Substitutions in a nanobody against the PqqA binding protein of Kluyvera intermedia

Target, the PqqA binding protein: MKDNVIPAFRRGYRMQWEAAQDSHVVLYPEGMAKLNETAVAILELVDGKQDVAAIVATLDARFPDAGGVGDDVKEFLQSAIEQKWIQCREPE

Starting nanobody (VHH), numbered sequentially: EVQLVESGGGLVQPGRSLTLSCAASGFSIKLVDLGWYRQAPGKQRELVAAIILERTDYADSVKGRFTISRDNAKNSIYLQMNSLRPEDTALYYCAADRGVIPKYYWGQGTQVTVSS

The predicted pose of the binder on its target:
């Protein structure tokens, strides 16, 4: 995964708070997936505007004790792509 | 392959201490919800301690006695158990929730027995 790709939720997918689940979820046409706190921390930065490098920089600043989370963020985003929650575009 | 391997359990007298270790392989623990769980005979598995991002949480029954920690360089998490009581006797499991797939990864467990 290149640092300059821009992740965004796929059409019909979004993250929101779901009171019945007492958690954030990814909503999609056929249902929802419950999120843990780490997933929320990453996915709240997925806005279709900022690239992976910017997301990593924000999380590195937020979690300095982790000692650099770039590879971990990319692994998470790749898994979210495989789950069809998000897609990435290259800048033009 | 994803693996979690616990160690450090044993038989100890009440009031003593133990440190449990959990070595993770096949994934990085840095951005993963991590925890220690325990299951006593005839009881349901219960959360003992968790690391979620940079926050730690503890079951009420262990607050002030147990400390969860991690070492990102060794890709390992730990449970320091002080002032052990007979009711702490259980099989202790290390667990990880990677978040994007609704699947907990579990170790095989390490037995802690607190008895005279």
């Amino acid at each position: 995964m290149k640092d300059n790709v821009i992740p965004a939720f796929r059409r019909g997918y979004r993250m929101q708070w779901e009171a019945a689940q007492d958690s954030h979820v990814v909503l999609y046409p056929e249902g929802m997936a419950k999120l843990n706190e780490t997933a929320v921390a990453i996915l709240e930065l997925v806005d279709g505007k900022q690239d992976v490098a910017a997301i990593v920089a924000t999380l590195d600043a937020r979690f300095p004790d982790a000692g650099g989370v770039g590879d971990d963020v990319k692994e998470f985003l790749q898994s979210a792509i495989e789950q069809k929650w998000i897609q990435c575009r290259e800048p033009e | 392959e994803v693996q979690l391997v616990e160690s450090g359990g044993g038989l100890v007298q009440p009031g003593r201490s133990l440190t449990l270790s959990c070595a993770a392989s096949g994934f990085s623990i840095k951005l993963v919800d991590l925890g220690w769980y325990r299951q006593a005979p005839g009881k349901q598995r219960e959360l003992v301690a968790a690391i979620i991002l940079e926050r730690t949480d503890y079951a009420d029954s262990v607050k002030g006695r147990f400390t969860i920690s991690r070492d990102n360089a060794k890709n390992s998490i730990y449970l320091q158990m002080n002032s052990l009581r007979p009711e702490d006797t259980a099989l202790y499991y290390c667990a990880a929730d990677r978040g994007v797939i609704p699947k907990y990864y579990w170790g095989q467990g390490t037995q802690v027995t607190v008895s005279s």

All structures and binding effects here are computed, not measured, and may be mistaken.

1. The first step puts alanine in place of the nanobody's Val32 (CDR1), threonine in place of Glu54 (CDR2) and arginine in place of Ile101 (CDR3). Val32 and Ile101 graze target Thr38 and Gln83 respectively, while Glu54 lies against target Phe63 and Asp65. The result is a poorer predicted binder. Arg101 forms a salt bridge with target Glu82, but Thr54 lacks glutamate's hydrogen bond to the Asp65 backbone, and binder Asp97 loses one to target Asn36, which may outweigh the gain.

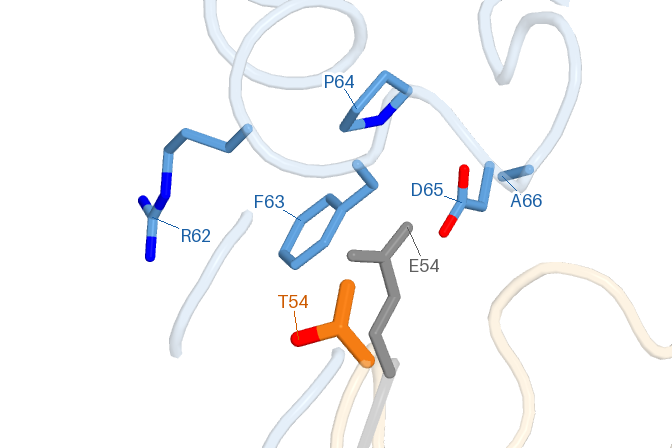
Threonine (orange) in place of Glu54 (gray), with target residues including Phe63 and Asp65 in blue. Dashes in these pictures mark polar contacts in a single prediction; the discussion ignores those that don't recur across predictions.

2. Arginine goes in place of Glu54, which sits near the like-charged target Asp65, and aspartate in place of Ile101, beside target Gln83. This is predicted to impair binding. Arg54 pairs with Asp65, while Asp101 finds no lasting partner. The contacts do not explain the decline.

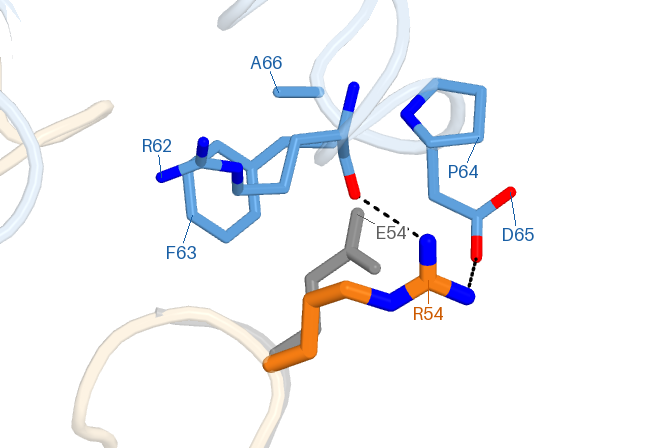
Arginine in place of Glu54, with target Arg62, Phe63 and Asp65.

3. CDR2 takes lysine in place of Ile52, which rests on target Glu37, and phenylalanine in place of Glu54, next to target Phe63 and Asp65. The pair is predicted to be slightly deleterious. Phe54 spreads across target Glu37, Arg62 and Phe63, but Lys52 gains no salt bridge. Lost hydrogen bonds to target Asp65 and Thr38 may offset the extra packing.

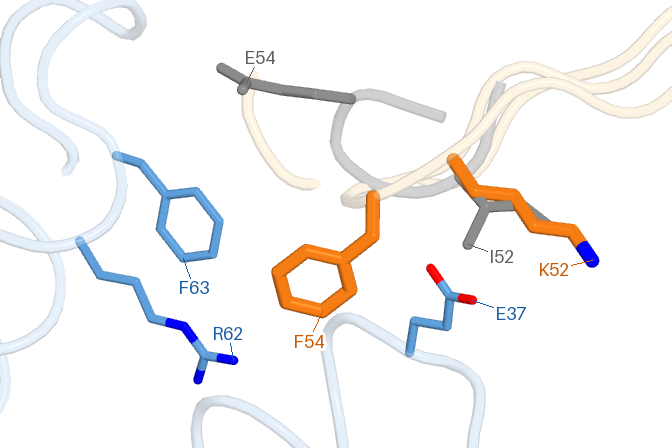
Binder Phe54 and Lys52 with target Glu37, Arg62 and Phe63, the old binder overlaid on the new pose.

4. Next come alanine in place of Val32, which brushes target Thr38, and glutamate in place of Asp33, which hydrogen-bonds to target Asn36 and Thr38. The step is predicted to be neutral. The longer Glu33 reaches the backbone of target Glu37 and Thr38, apparently trading one set of hydrogen bonds for another.

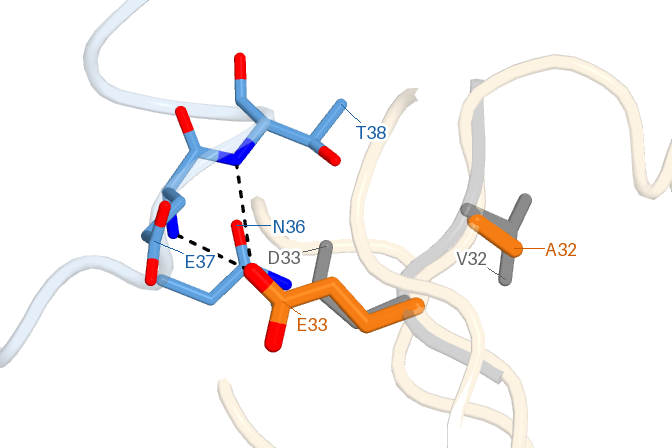
Glutamate and alanine in place of Asp33 and Val32, with target Asn36, Glu37 and Thr38.

5. Glutamate in place of Asp33, the partner of target Asn36 and Thr38, now comes with arginine in place of Lys103, which has no stable contact. This is a better predicted binder and becomes the running best. Glu33 again bonds to the backbone of target Glu37 and Thr38, and Arg103 to that of target Lys34. Step 4 hints that arginine's reach matters, though neither substitution is isolated.

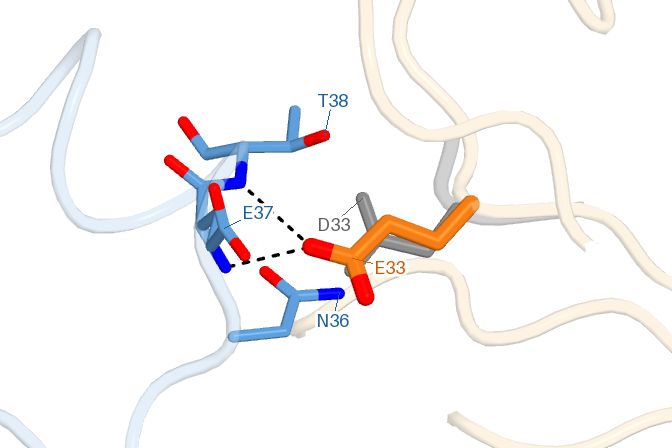
Glutamate in place of Asp33, with target Asn36, Glu37 and Thr38.

6. Arginine goes in place of Glu54, beside target Phe63 and Asp65, and tyrosine in place of Arg103, which bonds to target Lys34. The combination is predicted to be deleterious. Arg54 makes its salt bridge with Asp65, but Tyr103 holds nothing and binder Asp97 loses its backbone bond to target Asn36. Those losses plausibly cost more than the charge pair returns.

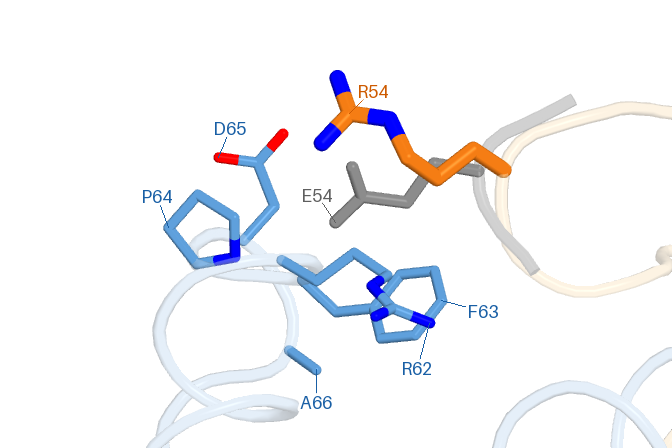
Arginine in place of Glu54, with target Phe63 and Asp65.

7. This step tries glycine in place of Glu33 and phenylalanine in place of Arg103, which bond to the target backbone at Glu37, Thr38 and Lys34. It is predicted to impair binding. Gly33 only skims target Asn36, and Phe103 settles against target Ser79 and Gln83. That packing seems a poor exchange for the hydrogen bonds.

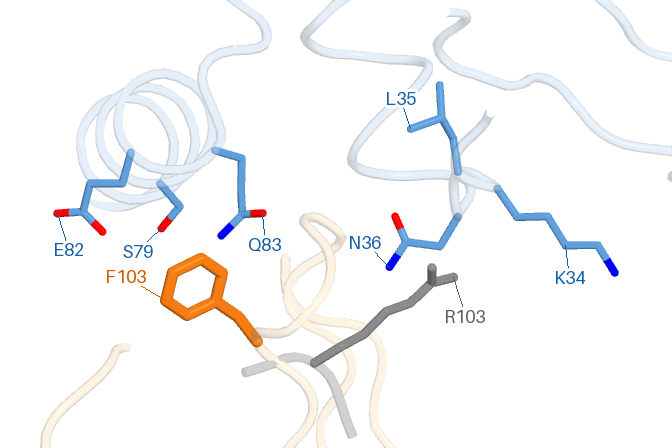
Phenylalanine in place of Arg103, with target Lys34, Ser79 and Gln83.

8. The substitutions are alanine in place of Val32, near target Thr38; lysine in place of Arg98, salt-bridged to target Glu75; and proline in place of Val100, against target Phe76 and Ser79. Together they are predicted to be neutral. Pro100 adds target Ala80 and Trp85, and this nonpolar contact may balance the lost salt bridge and hydrogen bonds.

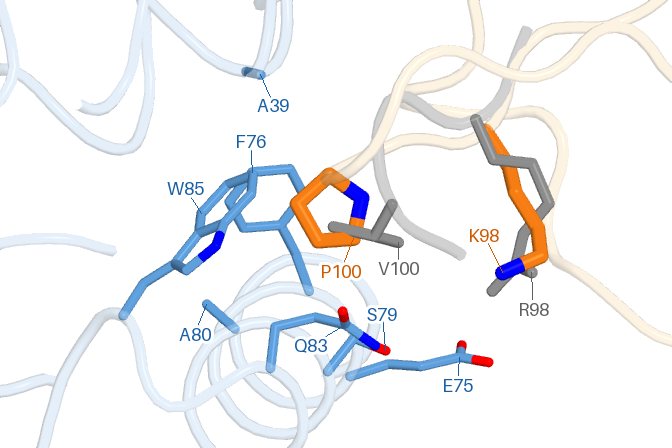
Proline and lysine in place of Val100 and Arg98, with target Glu75, Phe76 and Trp85.

9. Tyrosine goes in place of Leu31, which nestles against target Val69 and Asp72, and methionine in place of Gly99, which lightly meets target Asn36, Ala39, Phe76 and Trp85. The variant is a far poorer predicted binder, with no reliable placement on the target. One or both sites probably lack room for a larger side chain.

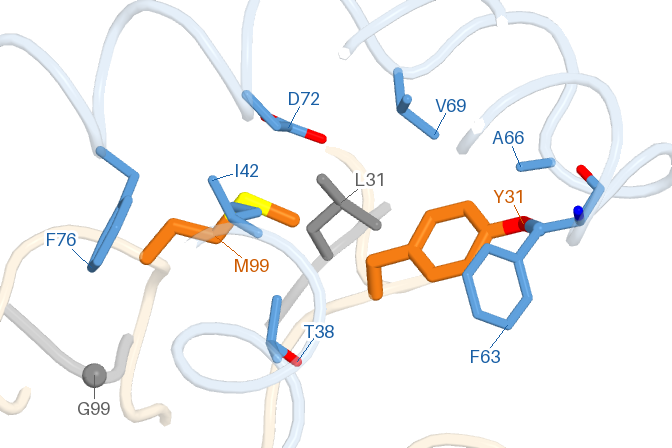
Tyrosine and methionine in place of Leu31 and Gly99, with target Val69, Asp72 and Phe76.

10. Here we have asparagine in place of Leu53, which covers target Thr38 and Phe63, tyrosine in place of Arg98, paired with target Glu75, and leucine in place of Arg103, bonded to target Lys34. These are predicted to impair binding severely. The modelled complex is too uncertain to read, though removing a hydrophobic contact and both polar links could be responsible.

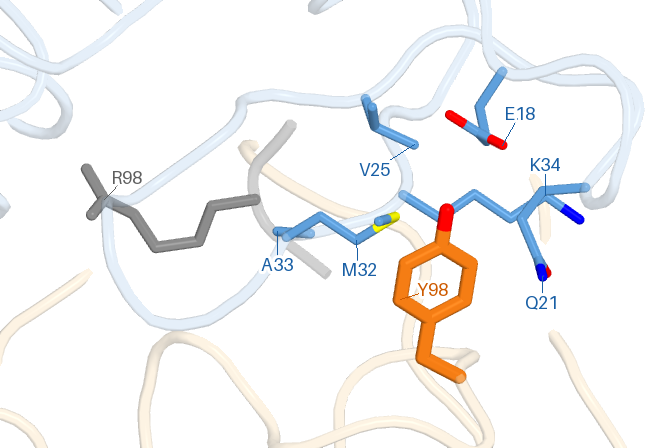
Tyrosine in place of Arg98, with target Glu18, Met32 and Lys34, the old binder overlaid on the new pose.

11. CDR2 receives valine in place of Ile52, on target Glu37, and glycine in place of Glu54, on target Phe63 and Asp65. Predicted binding is essentially unchanged. Val52 keeps its contact and Gly54 makes none, suggesting that the side chain at 54 contributes little overall.

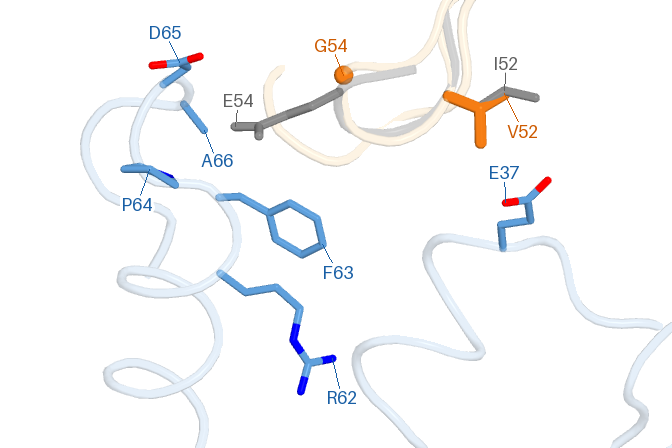
Glycine and valine in place of Glu54 and Ile52, with target Glu37, Phe63 and Asp65.

12. Histidine in place of Glu33 and asparagine in place of Ile52 alter two residues that touch target Glu37. The effect is predicted to be neutral. His33 gives up the backbone bonds, but Asn52 hydrogen-bonds to Glu37 and binder Glu54 pairs with target Arg62, which may compensate.

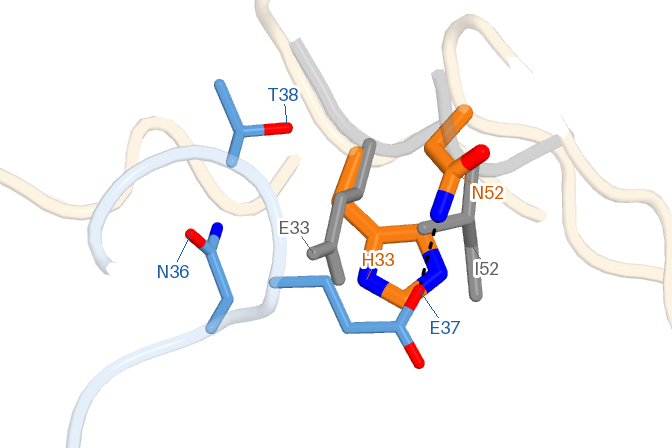
Histidine and asparagine in place of Glu33 and Ile52, with target Asn36, Glu37 and Thr38.

13. Threonine goes in place of Glu54, by target Phe63 and Asp65; arginine in place of Ile101, on target Gln83; and aspartate in place of Tyr104, which has no persistent contact. This is predicted to improve binding, and all three enter the running best. Thr54 keeps Phe63, the Arg101 backbone bonds to Gln83, and binder Arg98 gains a bond to target Ser79. Asp104 stays unengaged but might influence how CDR3 sits. Step 1 shared the other two substitutions, yet also differed at 32, 33 and 103, so the credit cannot be assigned.

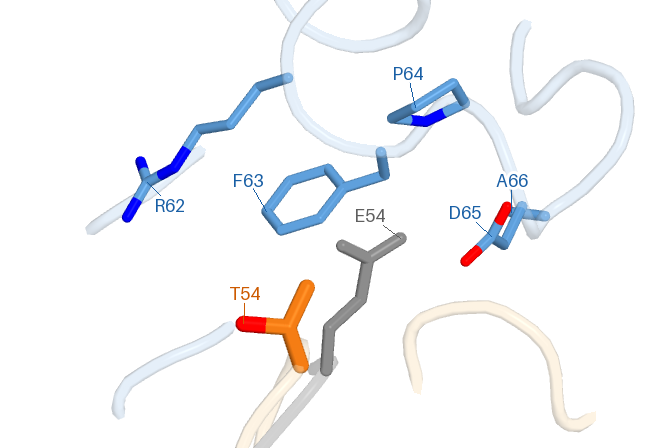
Threonine in place of Glu54, with target Phe63 and Asp65.

14. Alanine in place of Val32, at the edge of target Thr38, accompanies lysine in place of Glu33, bonded to the backbone of target Glu37 and Thr38. A poorer predicted binder results. Lys33 forms a salt bridge with Glu37 but cannot accept hydrogen bonds as glutamate does, and binder Leu53 loses packing. Either could contribute.

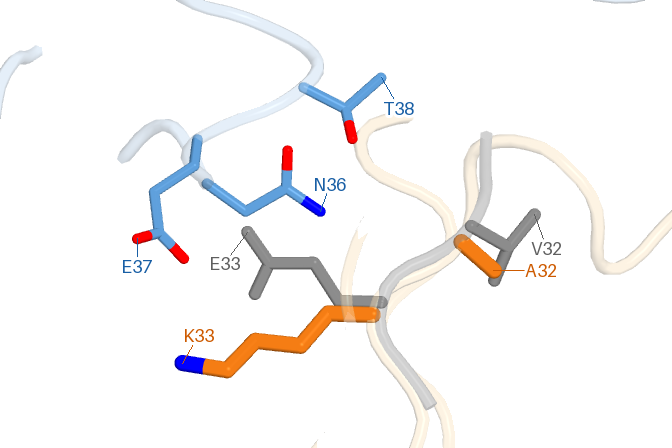
Lysine and alanine in place of Glu33 and Val32, with target Asn36, Glu37 and Thr38.

15. Asparagine goes in place of both Arg55, salt-bridged to target Glu37, and Arg101, against target Gln83. The change is predicted to be deleterious. Asn101 still hydrogen-bonds to Gln83, whereas Asn55 falls out of contact, making the missing salt bridge the likelier cause.

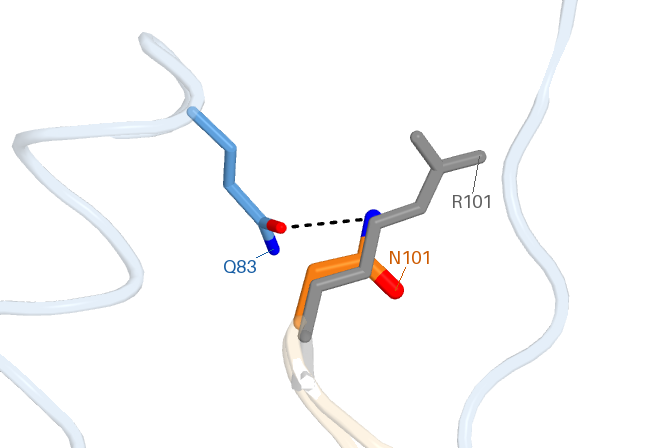
Asparagine in place of Arg101, with target Gln83.

16. This step puts threonine in place of Glu33, bonded to target Glu37 and Thr38, and serine in place of Val100, seated on target Phe76, Ser79, Gln83 and Trp85. It is predicted to impair binding. Thr33 appears too short for the backbone bonds, and the small, polar Ser100 retains only Phe76.

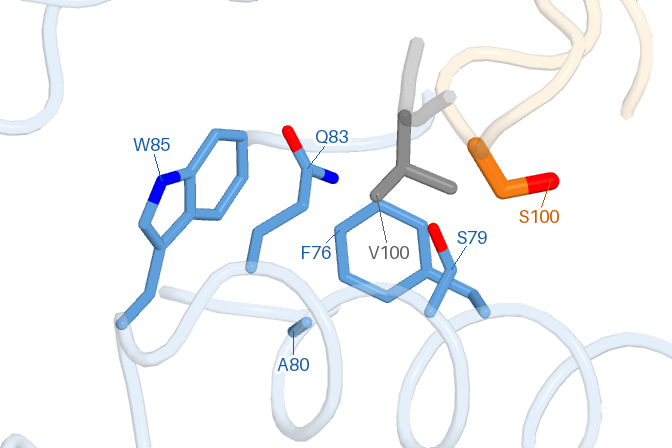
Serine in place of Val100, with target Phe76, Ser79 and Trp85.

17. Glutamate goes in place of both Thr54, on target Phe63, and Arg101, on target Gln83. The design is a better predicted binder and takes over as the running best. Glu54 regains its bond to the backbone of target Asp65, despite their like charges, and Glu101 leans on Gln83. The restored bond may help, but other contacts are lost and step 11 found Glu54 dispensable, so the gain is not well explained.

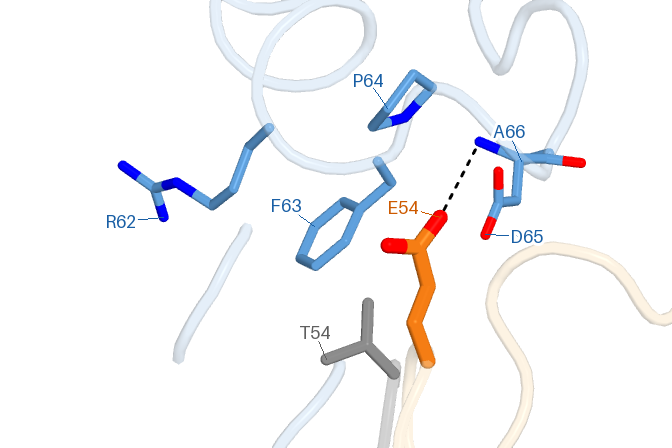
Glutamate in place of Thr54, with target Phe63 and Asp65.

18. CDR3 takes tyrosine in place of Arg98, Glu101 and Arg103, which touch target Ser79, Gln83 and Lys34 respectively. This is predicted to be strongly deleterious, and no dependable binding geometry emerges. Three bulky rings may crowd the loop while displacing the arginines' hydrogen bonds.

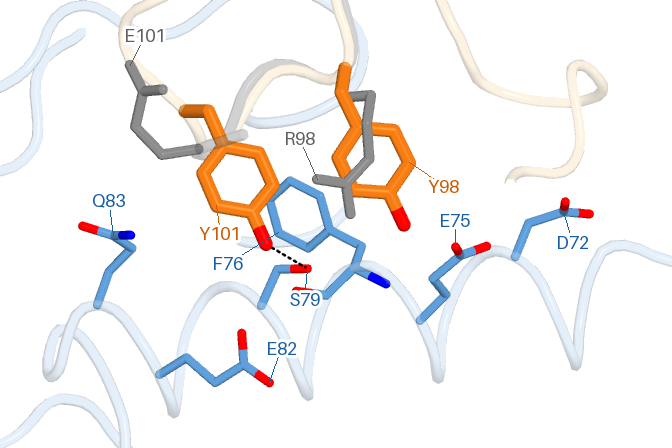
Tyrosine in place of Arg98 and Glu101, with target Glu75, Ser79 and Gln83.

19. Valine goes in place of Leu53, on target Thr38 and Phe63, and of Glu54, on target Phe63 and Asp65, with leucine in place of Val100, on target Phe76, Ser79 and Trp85. The outcome is a far poorer predicted binder. Both new valines touch only Phe63, while Leu100 adds target Ala80. Thinner CDR2 contact may contribute, but hardly accounts for so large a drop.

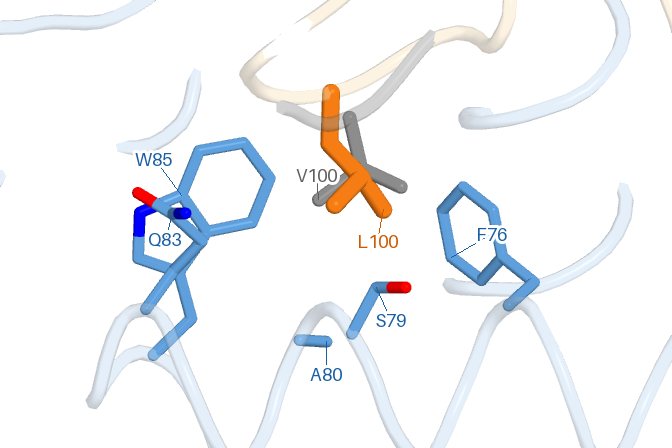
Leucine in place of Val100, with target Phe76, Ala80 and Trp85.

The overall best comes from step 17 and is a far better predicted binder than the start, with a confidently modelled interface. It carries Glu33, Glu101, Arg103 and Asp104, with the original Glu54 restored.

Final nanobody: EVQLVESGGGLVQPGRSLTLSCAASGFSIKLVELGWYRQAPGKQRELVAAIILERTDYADSVKGRFTISRDNAKNSIYLQMNSLRPEDTALYYCAADRGVEPRDYWGQGTQVTVSS

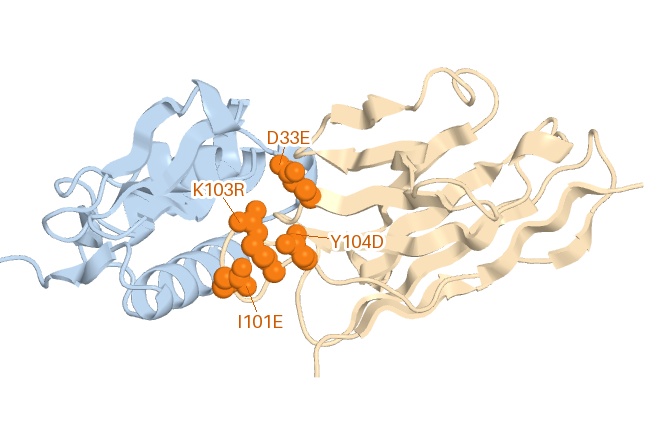
The final complex, with the target pale blue, the binder pale orange and side chains that differ from the start as orange spheres.

The predictions favor hydrogen bonds from the binder to the target stretch from Lys34 to Thr38, supplied by Glu33, Asp97 and Arg103, plus a salt bridge from Arg55 to target Glu37. They also favor moderately sized nonpolar side chains: Leu31 against target Val69 and Val73, Leu53 against target Thr38 and Phe63, and Val100, or possibly proline, against target Phe76 and Trp85. Binder positions 52 and 54 look more tolerant. The best design also has Arg98 bonded to target Ser79 and acidic residues at 101 and 104, although no substitution is tested alone.

The predictions disfavor added bulk at binder positions 31 and 99 together, and combinations that shorten Leu53 or put aromatic rings at 98 or 103. A new salt bridge is not enough by itself: designs gaining one through Lys33 or Arg54 are all poorer predicted binders.